Researcher: The target is a Rap1a immunity protein domain-containing protein from Variovorax.

Target sequence: MKTIFLVAALFSSTAFATKPVISVYEGLPCRTVLEHRRDGSVRAQLHQYARGYISAYNTYNAQRIYPDLSEKMVVDYVVKHCRKNPGYGTLNAIRSMAIELGAADLPRTKEP

Starting minibinder: MSELAEKVEEALSAPTVEEAFEIIYDYLKENGISIYEFADSIEGDEFFMEIPASESDFEEYVARKDA

Predicted complex (target, then binder):
Amino acid sequence: MKTIFLVAALFSSTAFATKPVISVYEGLPCRTVLEHRRDGSVRAQLHQYARGYISAYNTYNAQRIYPDLSEKMVVDYVVKHCRKNPGYGTLNAIRSMAIELGAADLPRTKEP
Amino acid sequence: MSELAEKVEEALSAPTVEEAFEIIYDYLKENGISIYEFADSIEGDEFFMEIPASESDFEEYVARKDA
């Protein structure tokens, strides 16, 4: 039997240094959007989510996106994306839309 | 394969979006199927996944034809 386990216990705090818990709003589920896409509240939520995403991007990046970001355009894009990707949240759809409007690809995960 | 599925395949083979919409529109009218019933069906989902247009574009087309 090795005596190494006492040394391992002394390093437990460093060995269990976890990544911080990051709150990420992934948007409405795509299944919810597909089912409720005609509901005015769902459409408005998608529209404001997209506007918030683009606003945040434009605030912190040298490259800016200047779209005519209508509710119809956002909902149309998200619904088509969700048909192809029904198991995901709409964050993926909004990010994809932003990339097509000229945003740099924003990694979903980053090193600490 | 359903008759509607055959119509979707026919429409997706059309040379333009407008011709594809006309094929679908005529079938829906002949059979008393609403655009919402179509859009919620398996066949409608396939159509809107593949067509280079949006569900809203089809709704606008139907509104023009029904006017």
């Amino acid at each position: 039997m090795k005596t190494i386990f006492l040394v391992a216990a002394l390093f437990s705090s460093t060995a269990f240094a976890t990544k911080p818990v990051i709150s990420v709003y992934e948007g409405l589920p795509c299944r919810t959007v597909l089912e409720h896409r005609r509901d005015g509240s769902v459409r408005a939520q998608l529209h404001q989510y997209a506007r918030g995403y683009i606003s945040a991007y434009n605030t912190y990046n040298a490259q800016r996106i200047y779209p005519d970001l209508s509710e119809k355009m956002v909902v149309d894009y998200v619904v088509k994306h969700c048909r192809k990707n029904p198991g995901y949240g709409t964050l993926n759809a909004i990010r994809s839309m932003a990339i097509e409007l000229g945003a740099a690809d924003l990694p979903r995960t980053k090193e600490p | 394969m359903s008759e509607l599925a055959e119509k979707v395949e026919e429409a997706l083979s059309a040379p333009t979006v407008e011709e594809a919409f006309e094929i679908i529109y005529d079938y829906l009218k002949e059979n008393g199927i609403s655009i919402y019933e179509f859009a919620d069906s398996i066949e409608g989902d396939e159509f809107f996944m593949e067509i280079p247009a949006s569900e809203s574009d089809f709704e606008e087309y139907v509104a023009r034809k029904d006017a």

Modeller: All structures and binding effects here are computed, not measured.

Researcher: Is Ala53Gln with Glu55Tyr an upgrade over the starting template for binding?

Modeller: No, it's a large predicted downgrade. The binder's Glu55, in helix 5, forms salt bridges with the target's Arg37, Arg38 and Arg83, while loop residue Ala53 makes a backbone hydrogen bond to the target's Lys80. The mutant has no reliable pose, plausibly because tyrosine removes that negative charge.

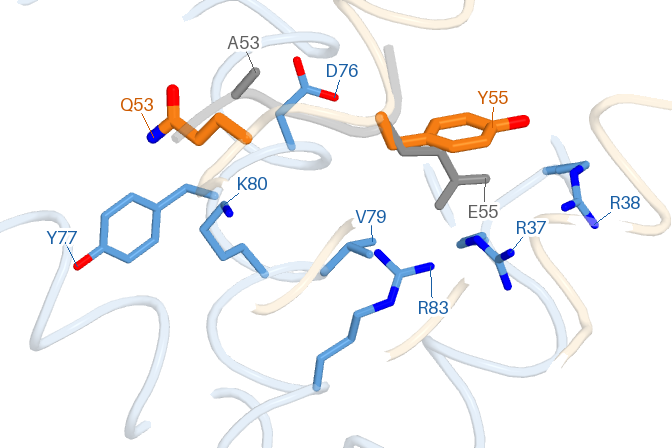
Glu55Tyr and Ala53Gln overlaid on the template's pose near Arg37, Arg38, Lys80 and Arg83, with old side chains gray, new ones orange and target residues blue. Throughout, dashed lines are the polar contacts of just the one model drawn; the text counts only contacts that most of the models share.

Researcher: Does Tyr36Gln with Ala39Trp strengthen, weaken or preserve binding?

Modeller: Weakens it greatly, by this estimate. In helix 3, Tyr36 rests against the target's Arg38, and Ala39's backbone hydrogen-bonds to its Arg37. Losing the ring or adding tryptophan's bulk could explain why no convincing complex emerges.

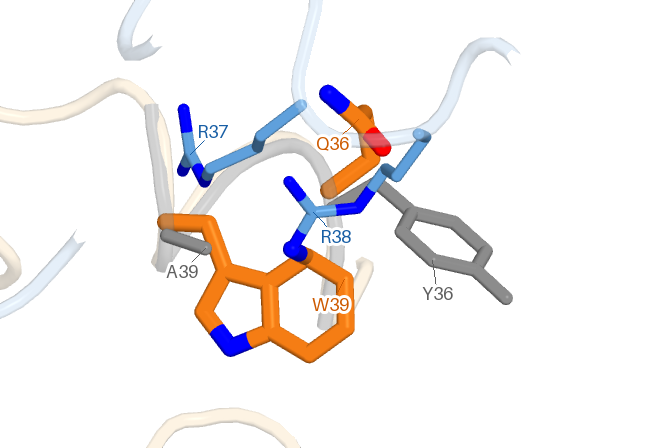
Ala39Trp and Tyr36Gln beside the target's Arg37 and Arg38.

Researcher: Is the effect of Ser13Lys with Ser54Asp on affinity positive, negative or null?

Modeller: Strongly negative in the prediction, leaving the pose uncertain. Ser13, in helix 1, has no steady target contact, but loop residue Ser54 hydrogen-bonds to the target's Asp76. An aspartate there would probably repel that acid.

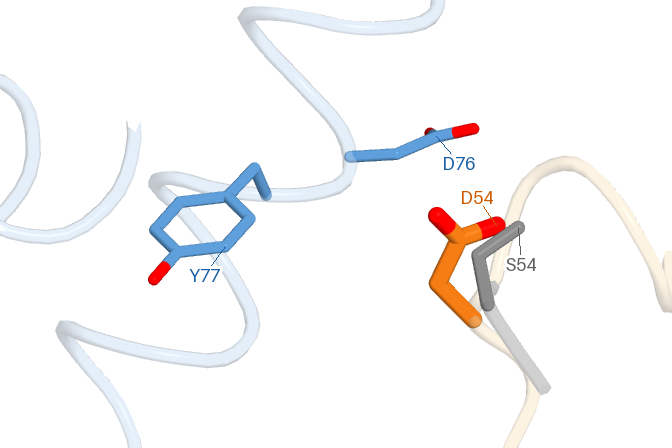
Ser54Asp overlaid on the template's pose near the target's Asp76 and Tyr77.

Researcher: Would Phe48Leu with Ser54Thr be a step backward?

Modeller: No, a predicted step forward, and this becomes the template. In helix 4, Leu48 keeps phenylalanine's backbone hydrogen bond to the target's Lys80 and its packing against Arg83. Thr54 still touches the target's Asp76 but loses the hydrogen bond, and the binder's Asp45 stops packing against Arg83. These contacts don't explain the gain.

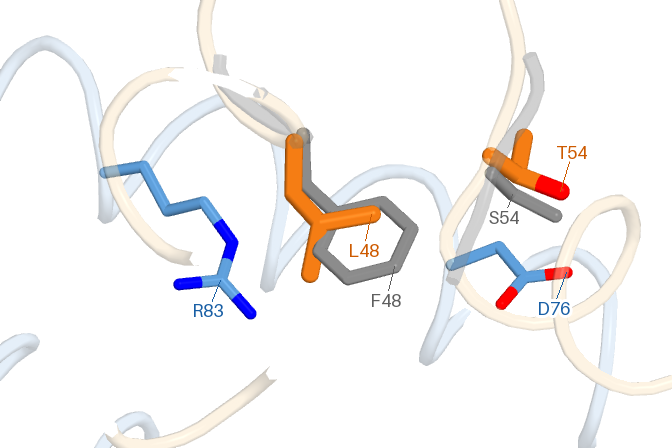
Phe48Leu and Ser54Thr with the target's Asp76 and Arg83.

Researcher: Claim: the Leu48Ile, Glu50Asp mutant and the template bind about equally. True or false?

Modeller: False; the mutant is predicted to bind far worse and has no settled pose. Leu48 lies against the target's Arg83, whereas Glu50 only grazes its Lys80. Isoleucine branches close to the backbone and may fit poorly, though both edits could also destabilize helix 4.

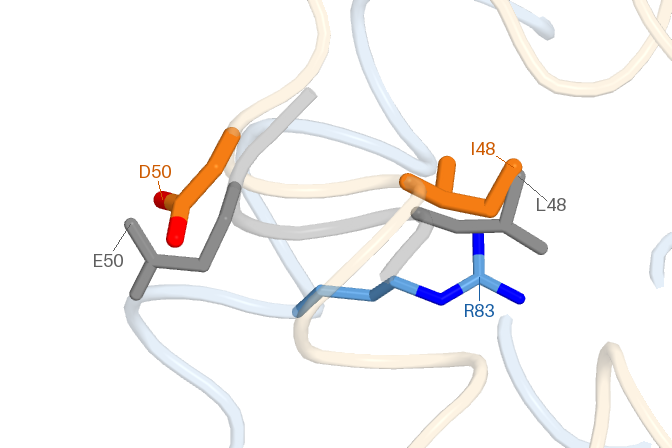
Leu48Ile and Glu50Asp with the target's Arg83.

Researcher: Is Ala39Met with Asp45Ile an upgrade?

Modeller: No, it's a steep predicted downgrade, with no trustworthy pose. Ala39 only brushes the target's arginines in this template, but Asp45, in helix 4, forms a salt bridge with the target's Arg83. Isoleucine offers that arginine no polar partner, which may be the cost.

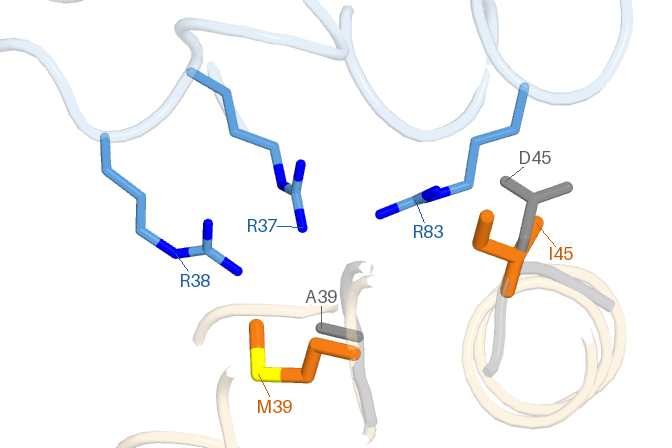
Ala39Met and Asp45Ile near the target's Arg37, Arg38 and Arg83.

Researcher: What's your estimate for Ser13Lys with Asp45Asn: stronger, weaker or preserved binding?

Modeller: Stronger, by this estimate, so both edits enter the template. Asn45 replaces the salt bridge to the target's Arg83 with a hydrogen bond and packing, suggesting that a neutral polar group suffices. Lys13 makes no steady contact. Its presence here also points to Asp54 as the likelier problem in the earlier Ser13Lys mutant.

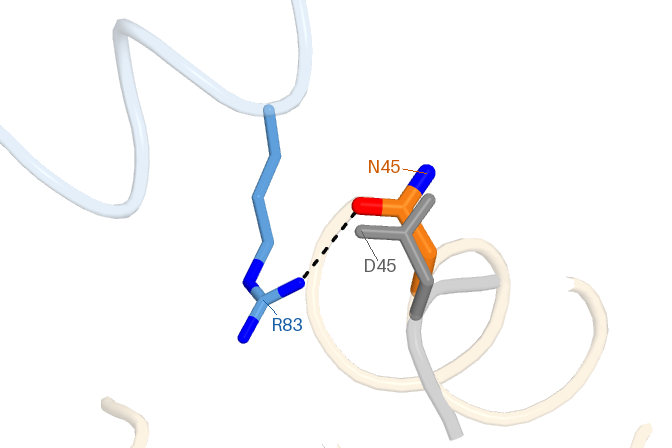
Asp45Asn beside the target's Arg83.

Researcher: Is the effect of Met49Lys with Glu55Arg positive, negative or null?

Modeller: Very negative for predicted affinity. Met49, in helix 4, packs against the target's Arg83 and Lys84, and Glu55 pairs with three target arginines. Both edits put positive charge beside positive charge, so repulsion probably explains the lack of a clear pose.

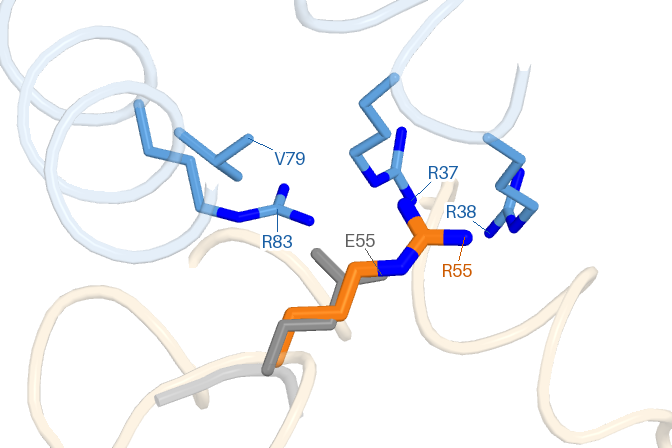
Glu55Arg overlaid on the template's pose near the target's Arg37, Arg38 and Arg83.

Researcher: Would Glu55Asp with Ser56Met be a step backward?

Modeller: Yes, predicted binding worsens sharply, and the placement is unreliable. Aspartate keeps the charge but may be too short to bridge the target's arginines. Next along helix 5, Ser56 touches the target's Lys72 and hydrogen-bonds to its Asp76, a bond methionine's side chain cannot replace.

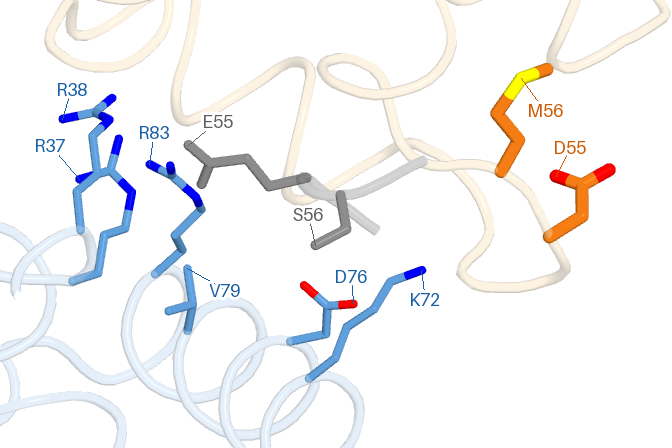
Glu55Asp and Ser56Met overlaid on the template's pose near the target's Arg37, Arg38, Lys72, Asp76 and Arg83.

Researcher: Claim: a mutant with Thr16Ser, Ile35Leu and Ala39Glu binds about as well as the template. True or false?

Modeller: False; it is predicted to bind better, and all three edits carry forward. Ala39 has a backbone hydrogen bond to the target's Arg83 in the outgoing template; Glu39 instead forms a salt bridge with its Arg38. The binder's Ser56 also gains a backbone hydrogen bond to the target's Asp76. Positions 16, in a loop, and 35, in helix 3, make no steady contact before or after. The new charge pair is a plausible cause, but it isn't isolated.

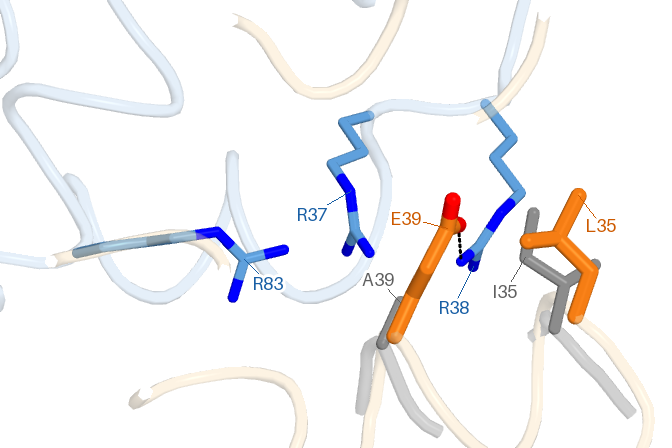
Ala39Glu and Ile35Leu with the target's Arg37, Arg38 and Arg83.

Researcher: Is Glu39Asp with Met49Ala an upgrade?

Modeller: No, it's a predicted downgrade. Asp39 loses the salt bridge to the target's Arg38 and hardly reaches the arginines. Ala49 still touches the target's Arg83 but no longer its Lys84. Length appears useful at both positions, though their effects can't be separated.

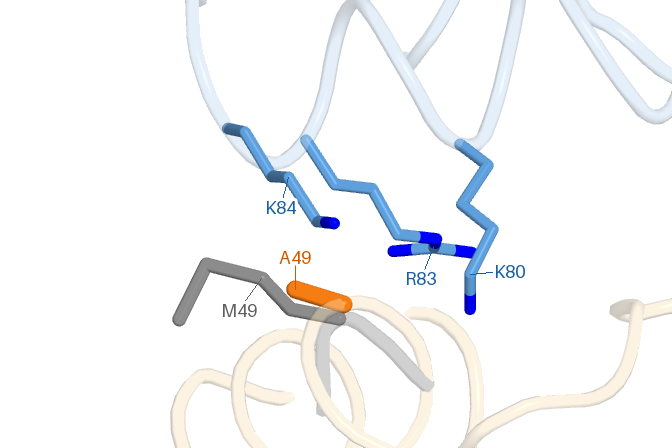
Met49Ala near the target's Lys80, Arg83 and Lys84.

Researcher: Does Asp40Tyr with Asn45Pro strengthen, weaken or preserve binding?

Modeller: Weakens it severely, by this estimate, and no dependable pose remains. Asp40, in helix 3, forms salt bridges with the target's Arg37 and Arg38, which tyrosine cannot. Proline lacks the amide Asn45 uses to hydrogen-bond to the target's Arg83, and may distort helix 4.

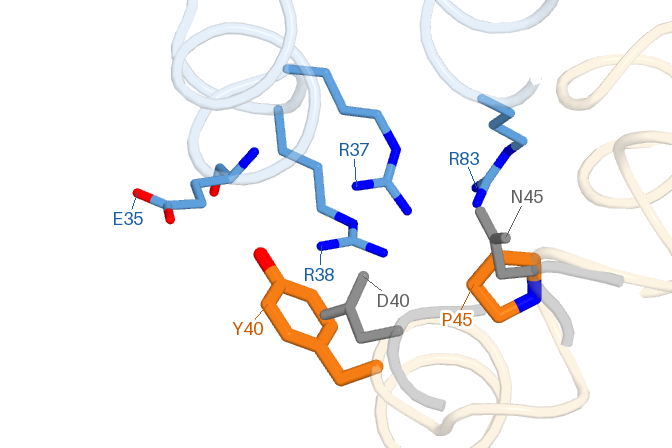
Asp40Tyr and Asn45Pro overlaid on the template's pose near the target's Arg37, Arg38 and Arg83.

Researcher: Is the effect of Met49Glu with Ala53Glu positive, negative or null?

Modeller: Markedly negative, as modelled. Glu49 still packs against the target's Arg83 and Lys84, and Glu53 keeps the backbone bond to its Lys80, but neither forms a salt bridge. The binder's Glu55 regains a bridge to Arg38, while Ser56 loses its backbone bond to Asp76. That hardly explains so large a drop, but extra acid near basic residues evidently isn't enough.

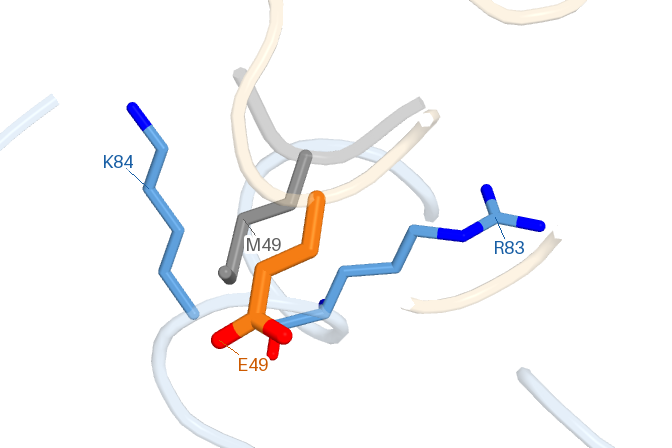
Met49Glu beside the target's Arg83 and Lys84.

Researcher: Would Glu39Trp with Glu50Met be a step backward?

Modeller: Yes, predicted binding falls a long way. Trp39 lies against the target's Arg38 in place of the salt bridge. The binder's Asp40 loses both its bridges and Ser56 its backbone bond to Asp76, so the bulky ring may be disturbing the fit. Neither residue at position 50 makes steady contact.

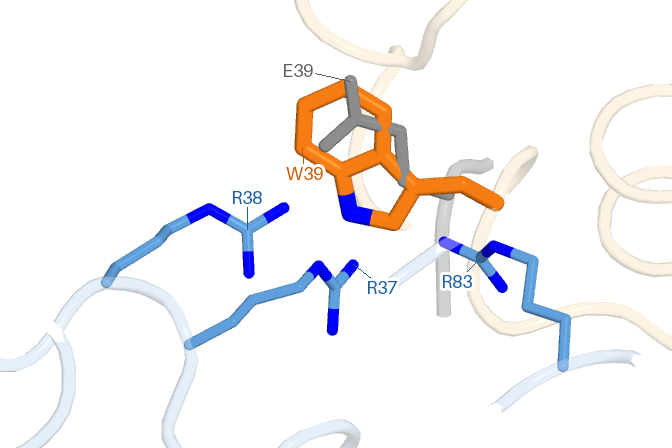
Glu39Trp near the target's Arg37, Arg38 and Arg83.

Researcher: Claim: the Glu55Gln, Ser56Lys mutant and the template bind about equally. True or false?

Modeller: False; it is expected to bind much worse, without a credible pose. Glutamine has Glu55's length but lacks the charge for its bridges to the target's Arg37 and Arg83. Lysine replaces the small hydroxyl that bonds to the target's Asp76 and may be repelled by its Lys72.

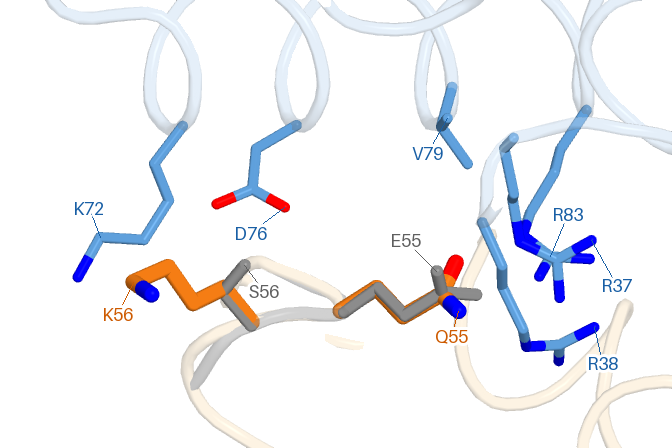
Glu55Gln and Ser56Lys overlaid on the template's pose near the target's Arg37, Lys72, Asp76 and Arg83.

Researcher: Is Glu39Leu with Met49Tyr an upgrade?

Modeller: No, it's a major predicted downgrade. Leu39 trades the salt bridge with the target's Arg38 for a backbone hydrogen bond to its Arg37. Tyr49 keeps methionine's contacts with the target's Arg83 and Lys84. The lost charge pair is the visible suspect, though the rigid ring may contribute.

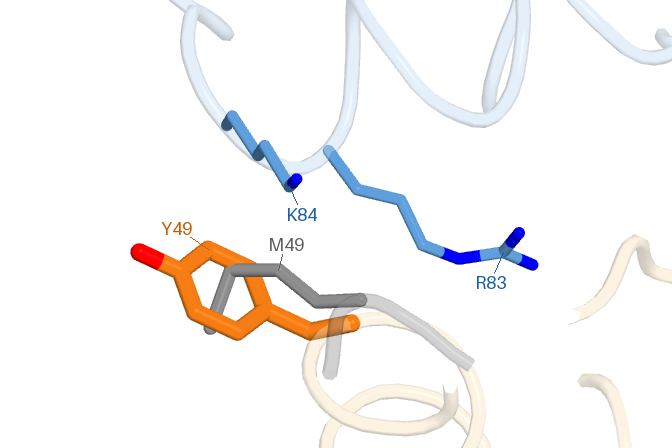
Met49Tyr beside the target's Arg83 and Lys84.

Researcher: Which design is best overall?

Modeller: The template carrying Ser13Lys, Thr16Ser, Ile35Leu, Ala39Glu, Asp45Asn, Phe48Leu and Ser54Thr. It is predicted to bind far better than the start, with a confidently modelled interface.

Final sequence: MSELAEKVEEALKAPSVEEAFEIIYDYLKENGISLYEFEDSIEGNEFLMEIPATESDFEEYVARKDA

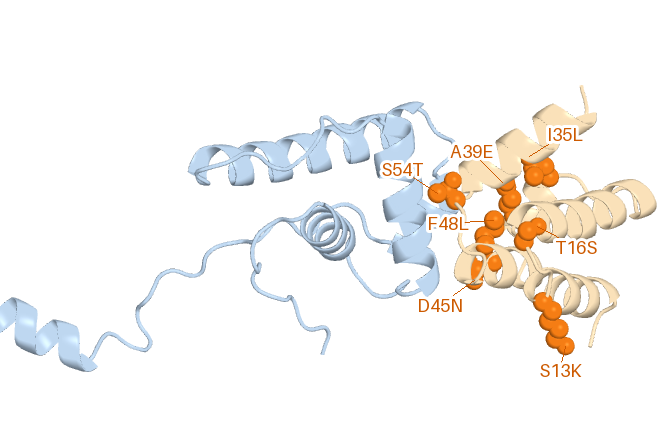
The whole final complex, with the target pale blue, the binder pale orange and side chains that differ from the start as orange spheres.

Researcher: What does this target want from a binder?

Modeller: The predictions favor well-placed acids against a mostly basic surface. The binder's Glu39, Asp40 and Glu55 share the target's Arg37, Arg38 and Arg83, with Tyr36 packing against Arg38, while Glu60 pairs with the target's Lys72. Glutamate's reach seems to matter at 39 and 55.

Around the target's Arg83 and Lys84, they favor polar Asn45 and nonpolar Leu48 and Met49, with the backbones of binder residues 48, 51 and 53 bonding to its Lys80. The target's Asp76 suits small hydroxyl side chains: Thr54 and Ser56 both hydrogen-bond to it in the final model.

The predictions discourage shortening or removing those acids, placing positive charge at 49, 55 or 56, adding acids at 49, 53 or 54, and putting bulky hydrophobic residues at 39. Every mutant combines edits, so these preferences for individual positions remain inferences.